User: What is the target?

Advisor: It is the radical SAM core domain of GTP 3',8-cyclase from Chlorobaculum tepidum, an enzyme of molybdenum cofactor biosynthesis.

User: Here is the target sequence: RFGRTVDYVRIAVTSACNLRCTYCLKEDAPTQTQQLDVVETSKLIALLAGMGVRKIRFTGGEPLLHPSIPELVRIAKATPGIDTVCITTNGVLLDRQLDALVEAGLDGVNLSLDTLDREKFTSITRRDRFEQVSKALDRLLATPSLTVKLNTLMLRGINNDEIPAFVELTREHDLTVRFMELQPFDDHQIWRTGRFMGAERIRERLADAYPE

And the starting design, a 64-residue minibinder: GLTYLGPAGLSPDEEDFEPDPNNWGFMYESPDGKAMIVEMKFNGEKYLVTITKTSVKKEKLPLN

A model of the two together, with the target as the first chain:
């Protein structure tokens, strides 16, 4: 645990999302939508690069909802010291933005896709957007400049029978599939990135820094 | 108070699943909306970073 060198940062660029996944456990309660300022984020990236960071991954709720996401990619890629820029996305808006992202220098995409079945997709995400996401996957696989990975959250009793189908995709394409499991206690910020950190540890850190 | 903007998650690699107590970051908007405030721990050292459209200030914090 000591001796690891930090070279990678996940930056949540917006809290907005265009899906309502069941495993979030929250209702569609109104929340304040926040998005990062481009200039301030550019300065943060330059600072992190000066500290030794080499890879930036844009996340959030859904990073493609940030109106300047291609510009953020371009800024990050142009920052001295940054050699890799990636996005983690649910894919709903990807088909229409992919060309701009690639032109801006995007190196990789992690696509959050929990099922290859349209009805299961709608059940899990509470939105009928499977066609858009399926088309986005096809576009990604046809784009040789990108490293593409699938993030598949295993939902017991729902999609665990699809593992062979996901594995077959990796045989047919230059594609990696990462199977993840849902942890029982989660903070929204960590959960949105497909990574898990205990909510108690997150609360402790926030309470130390900002007593709100 | 501060408005939470989201994590700036620091990691030695993209496959890091376990929380790292020596590497983390969180972003906030200042009460007047004019600054991004970042609290982070980078390789065991704590920092408070204040970013405006014209400036960056990084302040090393004492460890607890």
């Amino acid at each position: 645990r000591f001796g690891r060198t930090v070279d990678y940062v996940r930056i949540a660029v917006t809290s907005a999302c265009n899906l309502r996944c069941t495993y979030c456990l929250k209702e569609d309660a109104p929340t304040q939508t926040q998005q990062l300022d481009v200039v301030e984020t550019s300065k943060l990236i330059a600072l992190l690069a000066g500290m030794g960071v080499r890879k930036i991954r844009f996340t959030g709720g859904e990073p493609l909802l940030h109106p300047s996401i291609p510009e953020l990619v371009r800024i990050a890629k142009a920052t001295p010291g940054i050699d890799t820029v990636c996005i983690t996305t649910n894919g709903v808006l990807l088909d229409r933005q992919l060309d701009a992202l690639v032109e801006a220098g995007l190196d990789g995409v992690n696509l959050s896709l929990d099922t290859l079945d349209r009805e299961k997709f709608t059940s899990i995400t509470r939105r009928d957007r499977f066609e858009q996401v399926s088309k986005a996957l096809d576009r990604l696989l046809a784009t040789p400049s990108l490293t593409v990975k699938l993030n598949t959250l295993m939902l017991r009793g729902i999609n665990n029978d699809e593992i062979p189908a996901f594995v077959e995709l990796t045989r047919e394409h230059d594609l990696t599939v990462r199977f993840m499991e849902l942890q029982p206690f989660d903070d929204h910020q960590i959960w949105r990135t497909g990574r898990f950190m205990g909510a108690e540890r997150i609360r402790e850190r926030l309470a130390d820094a900002y007593p709100e | 108070g501060l408005t939470y903007l989201g994590p700036a998650g620091l990691s030695p690699d993209e496959e890091d699943f376990e929380p790292d107590p020596n590497n983390w970051g969180f972003m906030y908007e200042s009460p007047d909306g004019k600054a991004m405030i970042v609290e982070m721990k980078f390789n065991g050292e704590k920092y408070l970073v204040t970013i405006t459209k014209t400036s960056v200030k990084k302040e090393k914090l004492p460890l607890n």

Where does it sit?

Advisor: The binder's first strand pairs with the target strand running from Tyr8 to Ala12, while its sheet covers a target helix carrying Glu40, Lys43, Leu44, Leu47, Leu48 and Met51. All structures and effects here are computed predictions of that interface, not measurements.

User: What do the binder mutations F17Y and Y28L do?

Advisor: They are predicted to diminish binding. Loop residue Tyr17 reaches target Arg195, where phenylalanine had no stable partner, and Leu28 in the second strand rests on target Leu206, which tyrosine only grazed. These added contacts don't explain the decline, and the starting design remains the running best.

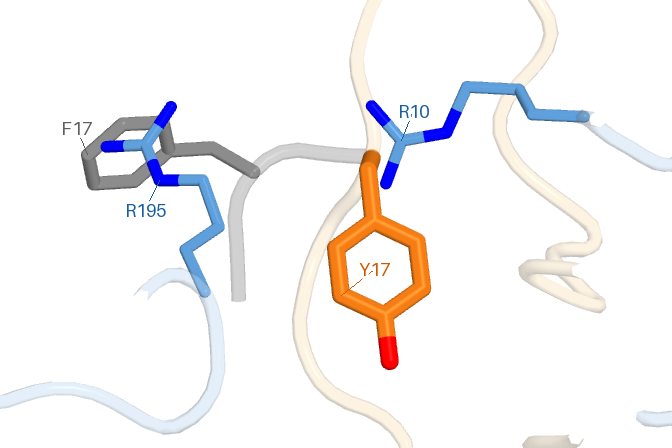
F17Y near target Arg10 and Arg195, with the old binder overlaid on the new pose; old side chains are gray, new ones orange and target residues blue. Throughout, dashed lines are the polar contacts of just the one model drawn; a bond that most other predictions lack is treated as absent in the text.

User: What about E14V with N43F?

Advisor: Predicted affinity decreases sharply. Both are loop positions: binder Glu14 lay near target Tyr8 and Lys55, and binder Asn43 near target Arg4 and Val6. Hydrophobic replacements may suit these partly charged surroundings poorly, but the variant cannot be placed reliably.

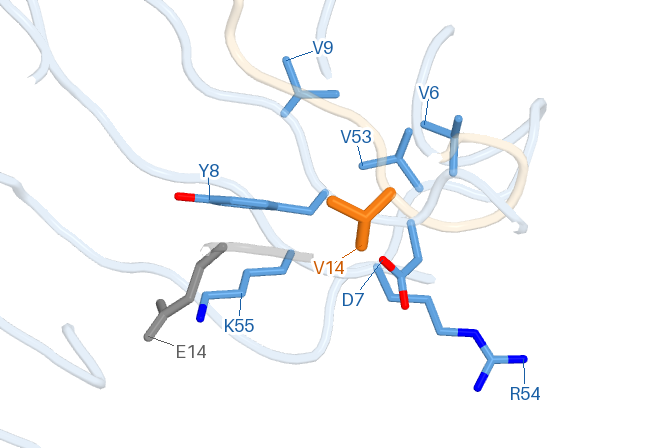
E14V overlaid on the earlier pose, near target Tyr8, Arg54 and Lys55.

User: And A8G with S55L?

Advisor: These are expected to hurt badly, and the binder's placement becomes uncertain. Binder Ala8 brushed target Val9 and Arg10, while Ser55, in the fifth strand, skimmed target Lys43. Glycine's flexibility might loosen the pairing strand.

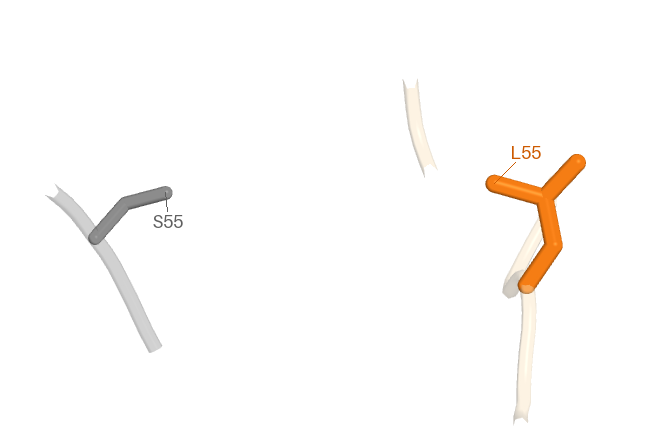
S55L overlaid on the earlier pose, with no target residue close enough to draw.

User: How do K34M and E39V fare?

Advisor: The modelled interaction gets much weaker. Binder loop position 34 only grazes target Glu40 with either side chain, and Val39 in the third strand adds a faint touch on target Ile202. Losing a positive charge near Glu40 could matter, but the contacts give no clear cause.

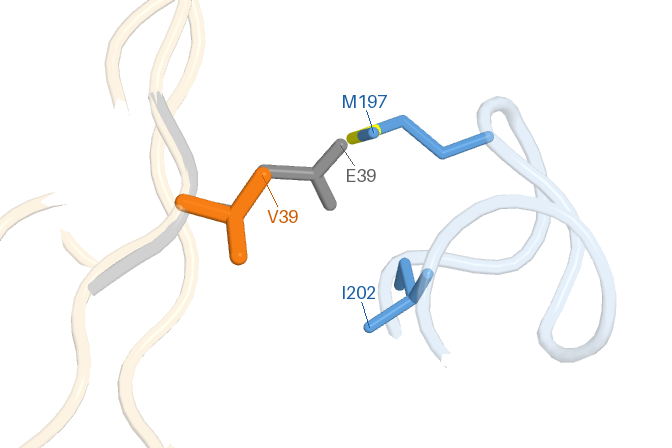
E39V near target Met197 and Ile202, with the old binder overlaid on the new pose.

User: What happens with L48F and K53R?

Advisor: Predicted affinity falls steeply, with no trustworthy pose. Binder Leu48, in the fourth strand, had no regular target partner, whereas loop residue Lys53 formed a salt bridge with target Asp37 and leaned on Val39. Arginine keeps the charge, so its shape or the bulkier phenylalanine may be responsible.

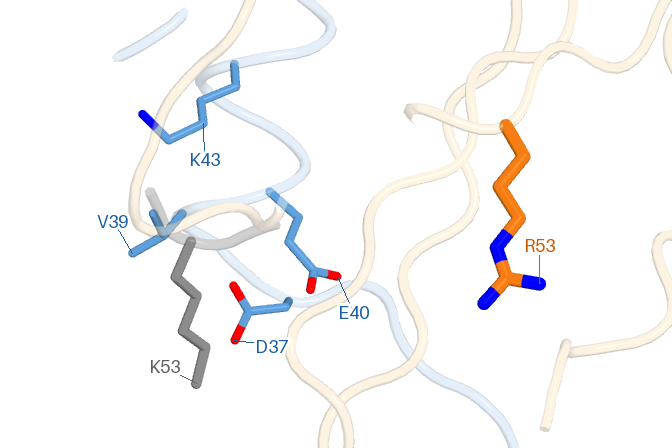
K53R overlaid on the earlier pose, near target Asp37, Val39, Glu40 and Lys43.

User: And M36I with N43R?

Advisor: This pair is predicted to diminish binding greatly. Met36, in the binder's third strand, spanned target Leu36, Glu40 and Leu44; the shorter, branched isoleucine keeps only Glu40. Binder Arg43 gains a hydrogen bond to the backbone of target Val6, but the pose moves and binder Leu10 loses that valine. The lost hydrophobic packing plausibly outweighs the gains.

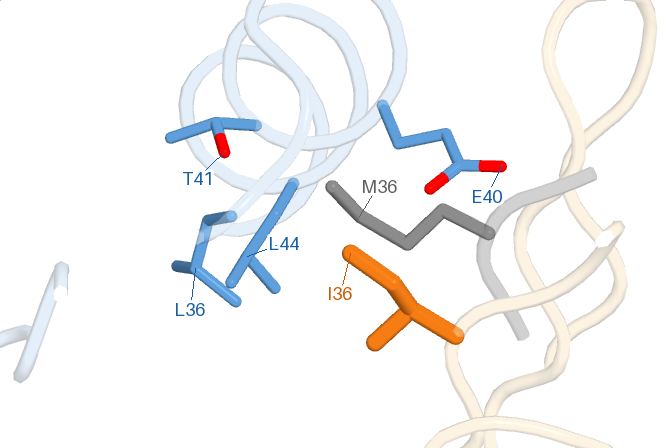
M36I beside target Leu36, Glu40, Thr41 and Leu44.

User: What about M40Y and N43L?

Advisor: They are expected to hurt severely, leaving the binding arrangement unresolved. Met40, in the binder's third strand, nestled against target Leu48 and Met51, where a rigid tyrosine may fit poorly. Leu43 also removes a polar loop side chain, so either could contribute.

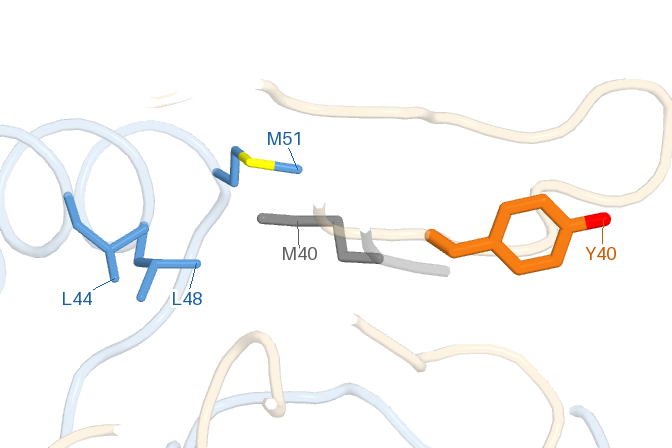
M40Y overlaid on the earlier pose, near target Leu44, Leu48 and Met51.

User: And P19D with N43E?

Advisor: Again the modelled interaction gets far weaker, with no dependable pose. Binder Pro19 had no lasting target contact but may stiffen its loop. Each replacement of binder Asn43 so far accompanies a large predicted loss, though always alongside another mutation.

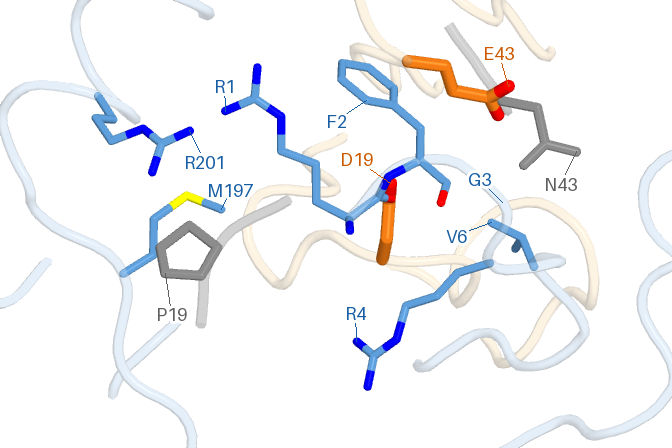
P19D and N43E overlaid on the earlier pose, near target Arg4, Val6, Met197 and Arg201.

User: What do E39D and T52I do?

Advisor: Predicted affinity decreases markedly, and the binder's position is unclear. Binder Glu39 had no consistent partner, and Thr52, in the fourth strand, lightly touched target Glu40 and Lys43. Such thin contacts don't explain the loss, although aspartate generally favors strands less than glutamate.

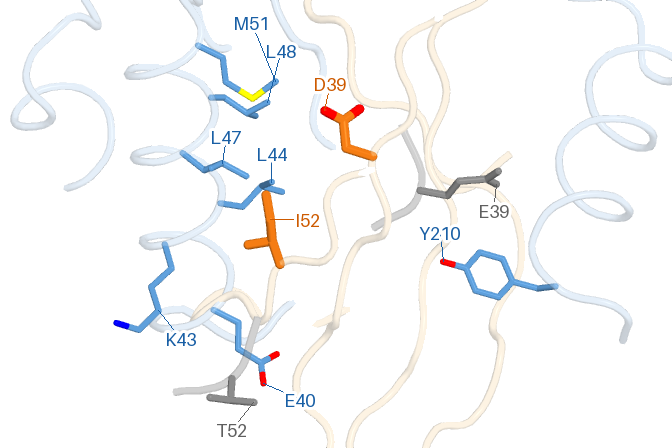
E39D and T52I overlaid on the earlier pose, near target Glu40, Lys43 and Tyr210.

User: How about E15R and Y47L?

Advisor: A large decrease in affinity is predicted, without a credible pose. Binder loop residue Glu15 formed a salt bridge with target Lys149, and fourth-strand Tyr47 lay against target Met51. Reversing the charge and removing the ring could each cost an interaction.

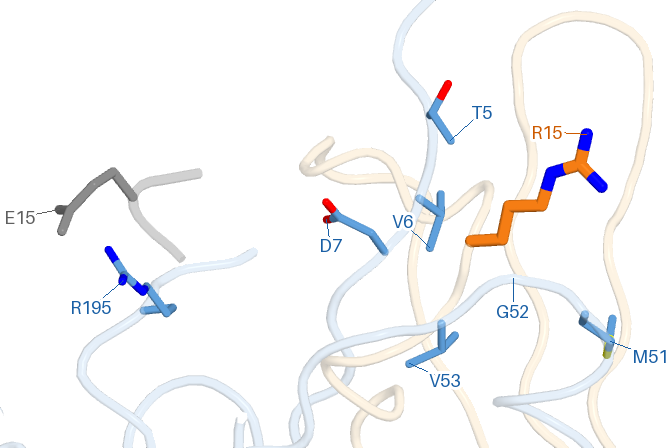
E15R overlaid on the earlier pose, near target Val6, Asp7 and Arg195.

User: And Y4R with E29L?

Advisor: The modelled interaction weakens greatly. Binder Arg4 grazes target Arg10, where tyrosine brushed Gln34, and second-strand Leu29 settles on target Gln34 and Leu36. The pose shifts, however: binder Thr3 and Leu5 leave Gln34, and Leu5 also leaves Leu36. The new packing seems to come at the first strand's expense.

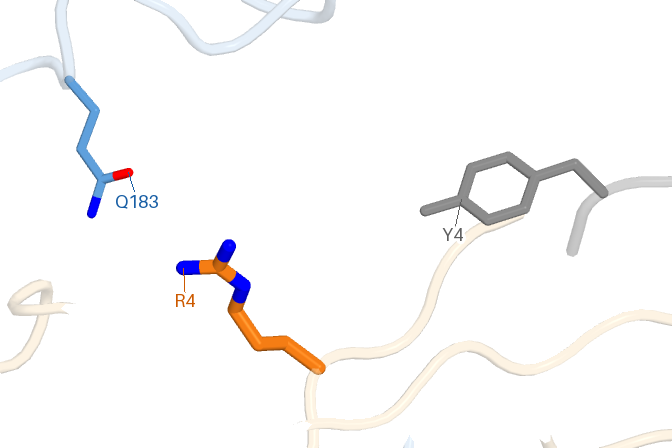
Y4R near target Gln183, with the old binder overlaid on the new pose.

User: What about F26W and E39Q?

Advisor: They are expected to hurt. Trp26, in the binder's second strand, reaches target Ile202, while Gln39 just brushes target Tyr210. Neither original residue had a stable contact, so the contacts leave this result unexplained.

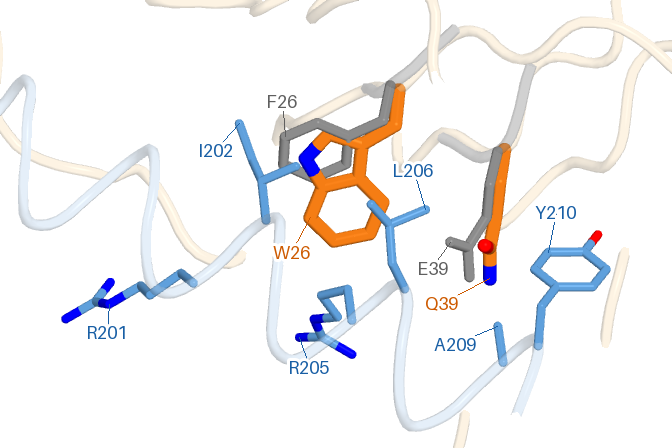
F26W and E39Q near target Ile202, Arg205, Leu206 and Tyr210.

User: And Y28L with V49L?

Advisor: Predicted affinity decreases. Binder position 28 loses its faint touch on target Leu206, while fourth-strand Leu49 meets target Leu47 as valine did. The pose shifts, perhaps to accommodate the longer side chain, and binder Asn43 and Lys58 gain contacts without a net benefit.

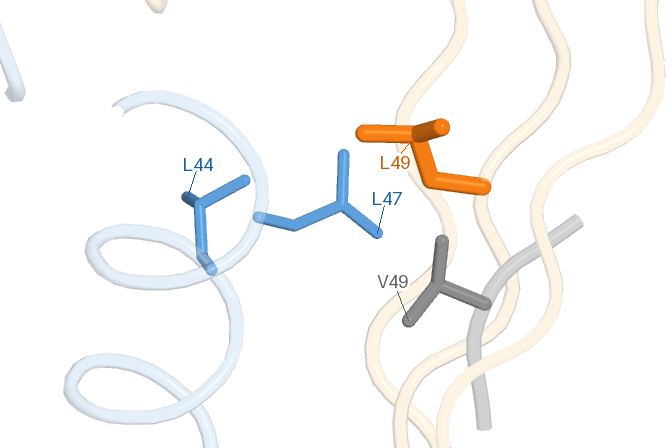
V49L beside target Leu44 and Leu47.

User: What do S11A and F26D do?

Advisor: They are predicted to boost binding, and this variant becomes the running best. Binder Ser11 touched target Tyr8 and shared a backbone hydrogen bond with it; Ala11 forms backbone bonds with both Asp7 and Tyr8. Binder Asp26, like the phenylalanine, has no regular partner. Elsewhere, binder Val38 gains target Leu44, and binder Asn43 gains target Val6. Longer strand pairing is a plausible cause, but neither mutation is isolated.

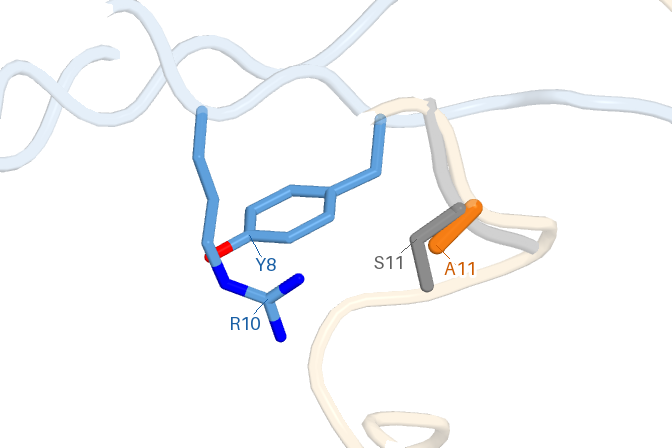
S11A beside target Tyr8 and Arg10.

User: On that background, what about T52R and V56F?

Advisor: The modelled interaction gets much weaker, and no reliable pose emerges. Binder Val56, in the fifth strand, rested on target Lys43, with binder Thr52 nearby. Added bulk might crowd the helix, and arginine might repel that lysine.

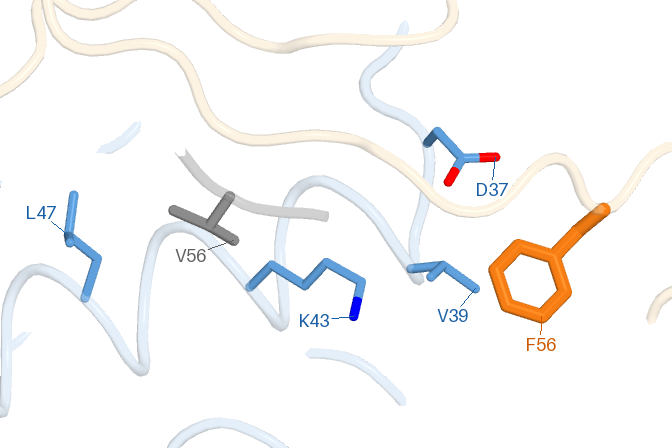
V56F overlaid on the earlier pose, near target Val39, Lys43 and Leu47.

User: And A8L with G9I?

Advisor: Predicted affinity is essentially unchanged, so neither is kept. Binder Leu8 reaches target Val9, Ile11 and Leu44, far beyond alanine's light touch. Binder Ile9 keeps the backbone bond to target Arg10 and adds packing there. Binder Met27 and Val38 lose target Leu44, however, so gains and losses may cancel.

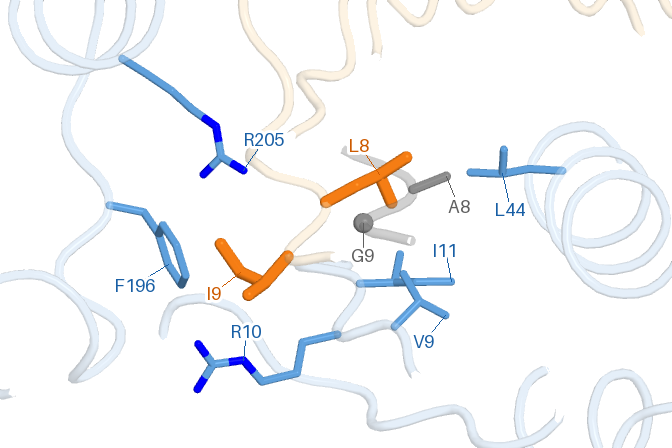
G9I and A8L beside target Val9, Arg10, Ile11 and Leu44.

User: How do D16S and K53N fare?

Advisor: They are expected to hurt substantially. Binder loop residue 16 trades a salt bridge with target Arg4 for a hydrogen bond involving Arg10. Binder Asn53 still touches target Val39 but loses the bridge to Asp37, and binder Asn43 lets go of target Val6. Removing both charge pairs is a likely cause.

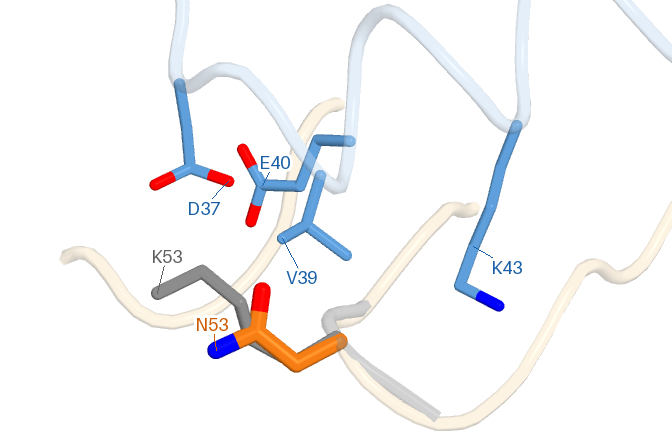
K53N near target Asp37, Val39 and Glu40, with the old binder overlaid on the new pose.

User: What about A8L with E29R?

Advisor: Predicted affinity increases, making this the running best. Binder Leu8 fits against target Val9, Ile11 and Leu48, although binder Met27 and Val38 again lose target Leu44. Binder Arg29 forms a salt bridge with target Glu40, where glutamate only brushed Gln34. Since A8L with G9I was neutral, that bridge may make the difference, but G9I could also have masked a benefit from leucine.

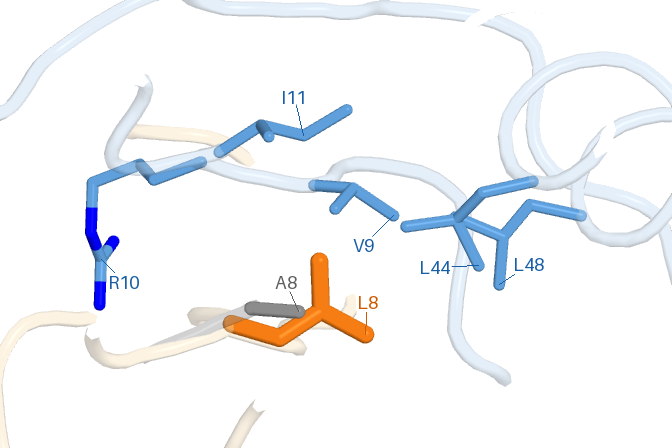
A8L beside target Val9, Ile11, Leu44 and Leu48.

User: Which design comes out best overall?

Advisor: The one carrying A8L, S11A, F26D and E29R: GLTYLGPLGLAPDEEDFEPDPNNWGDMYRSPDGKAMIVEMKFNGEKYLVTITKTSVKKEKLPLN

Its interface is confidently modelled, and its predicted binding is far stronger than the starting design's.

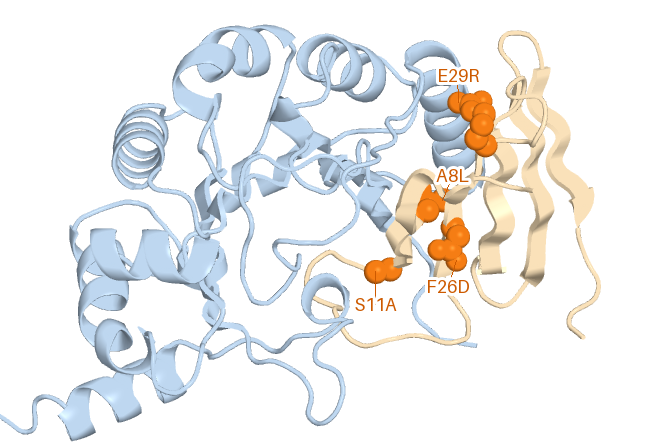
The final complex, with the target pale blue, the binder pale orange and the changed side chains as orange spheres.

User: So what does this target want from a binder?

Advisor: The predictions favor a paired strand beside a hydrophobic sheet face. Binder Pro7, Gly9 and Ala11 make backbone bonds along the target from Ala12 to Asp7, while binder Leu8 and Leu10 pack against that strand. Binder Met27, Met36, Met40, Phe42, Tyr47, Val49, Ile51 and Val56 cover the target helix and its neighbors, with flexible methionines apparently suiting positions 36 and 40.

Around that core, they favor complementary charges: binder Arg29 for target Glu40, binder Lys53 for target Asp37, and binder Glu14 and Glu15 for the target's basic patch of Lys55, Arg57 and Lys149. Binder Asn43 supplies a hydrogen bond to the backbone of target Val6.

They disfavor removing those charge pairs, replacing Asn43, adding bulk against the helix or dislodging the first strand. Extra contacts near target Ile202 and Leu206 bring no predicted gain in these variants. Because the mutations come in pairs, each single-position preference remains an inference.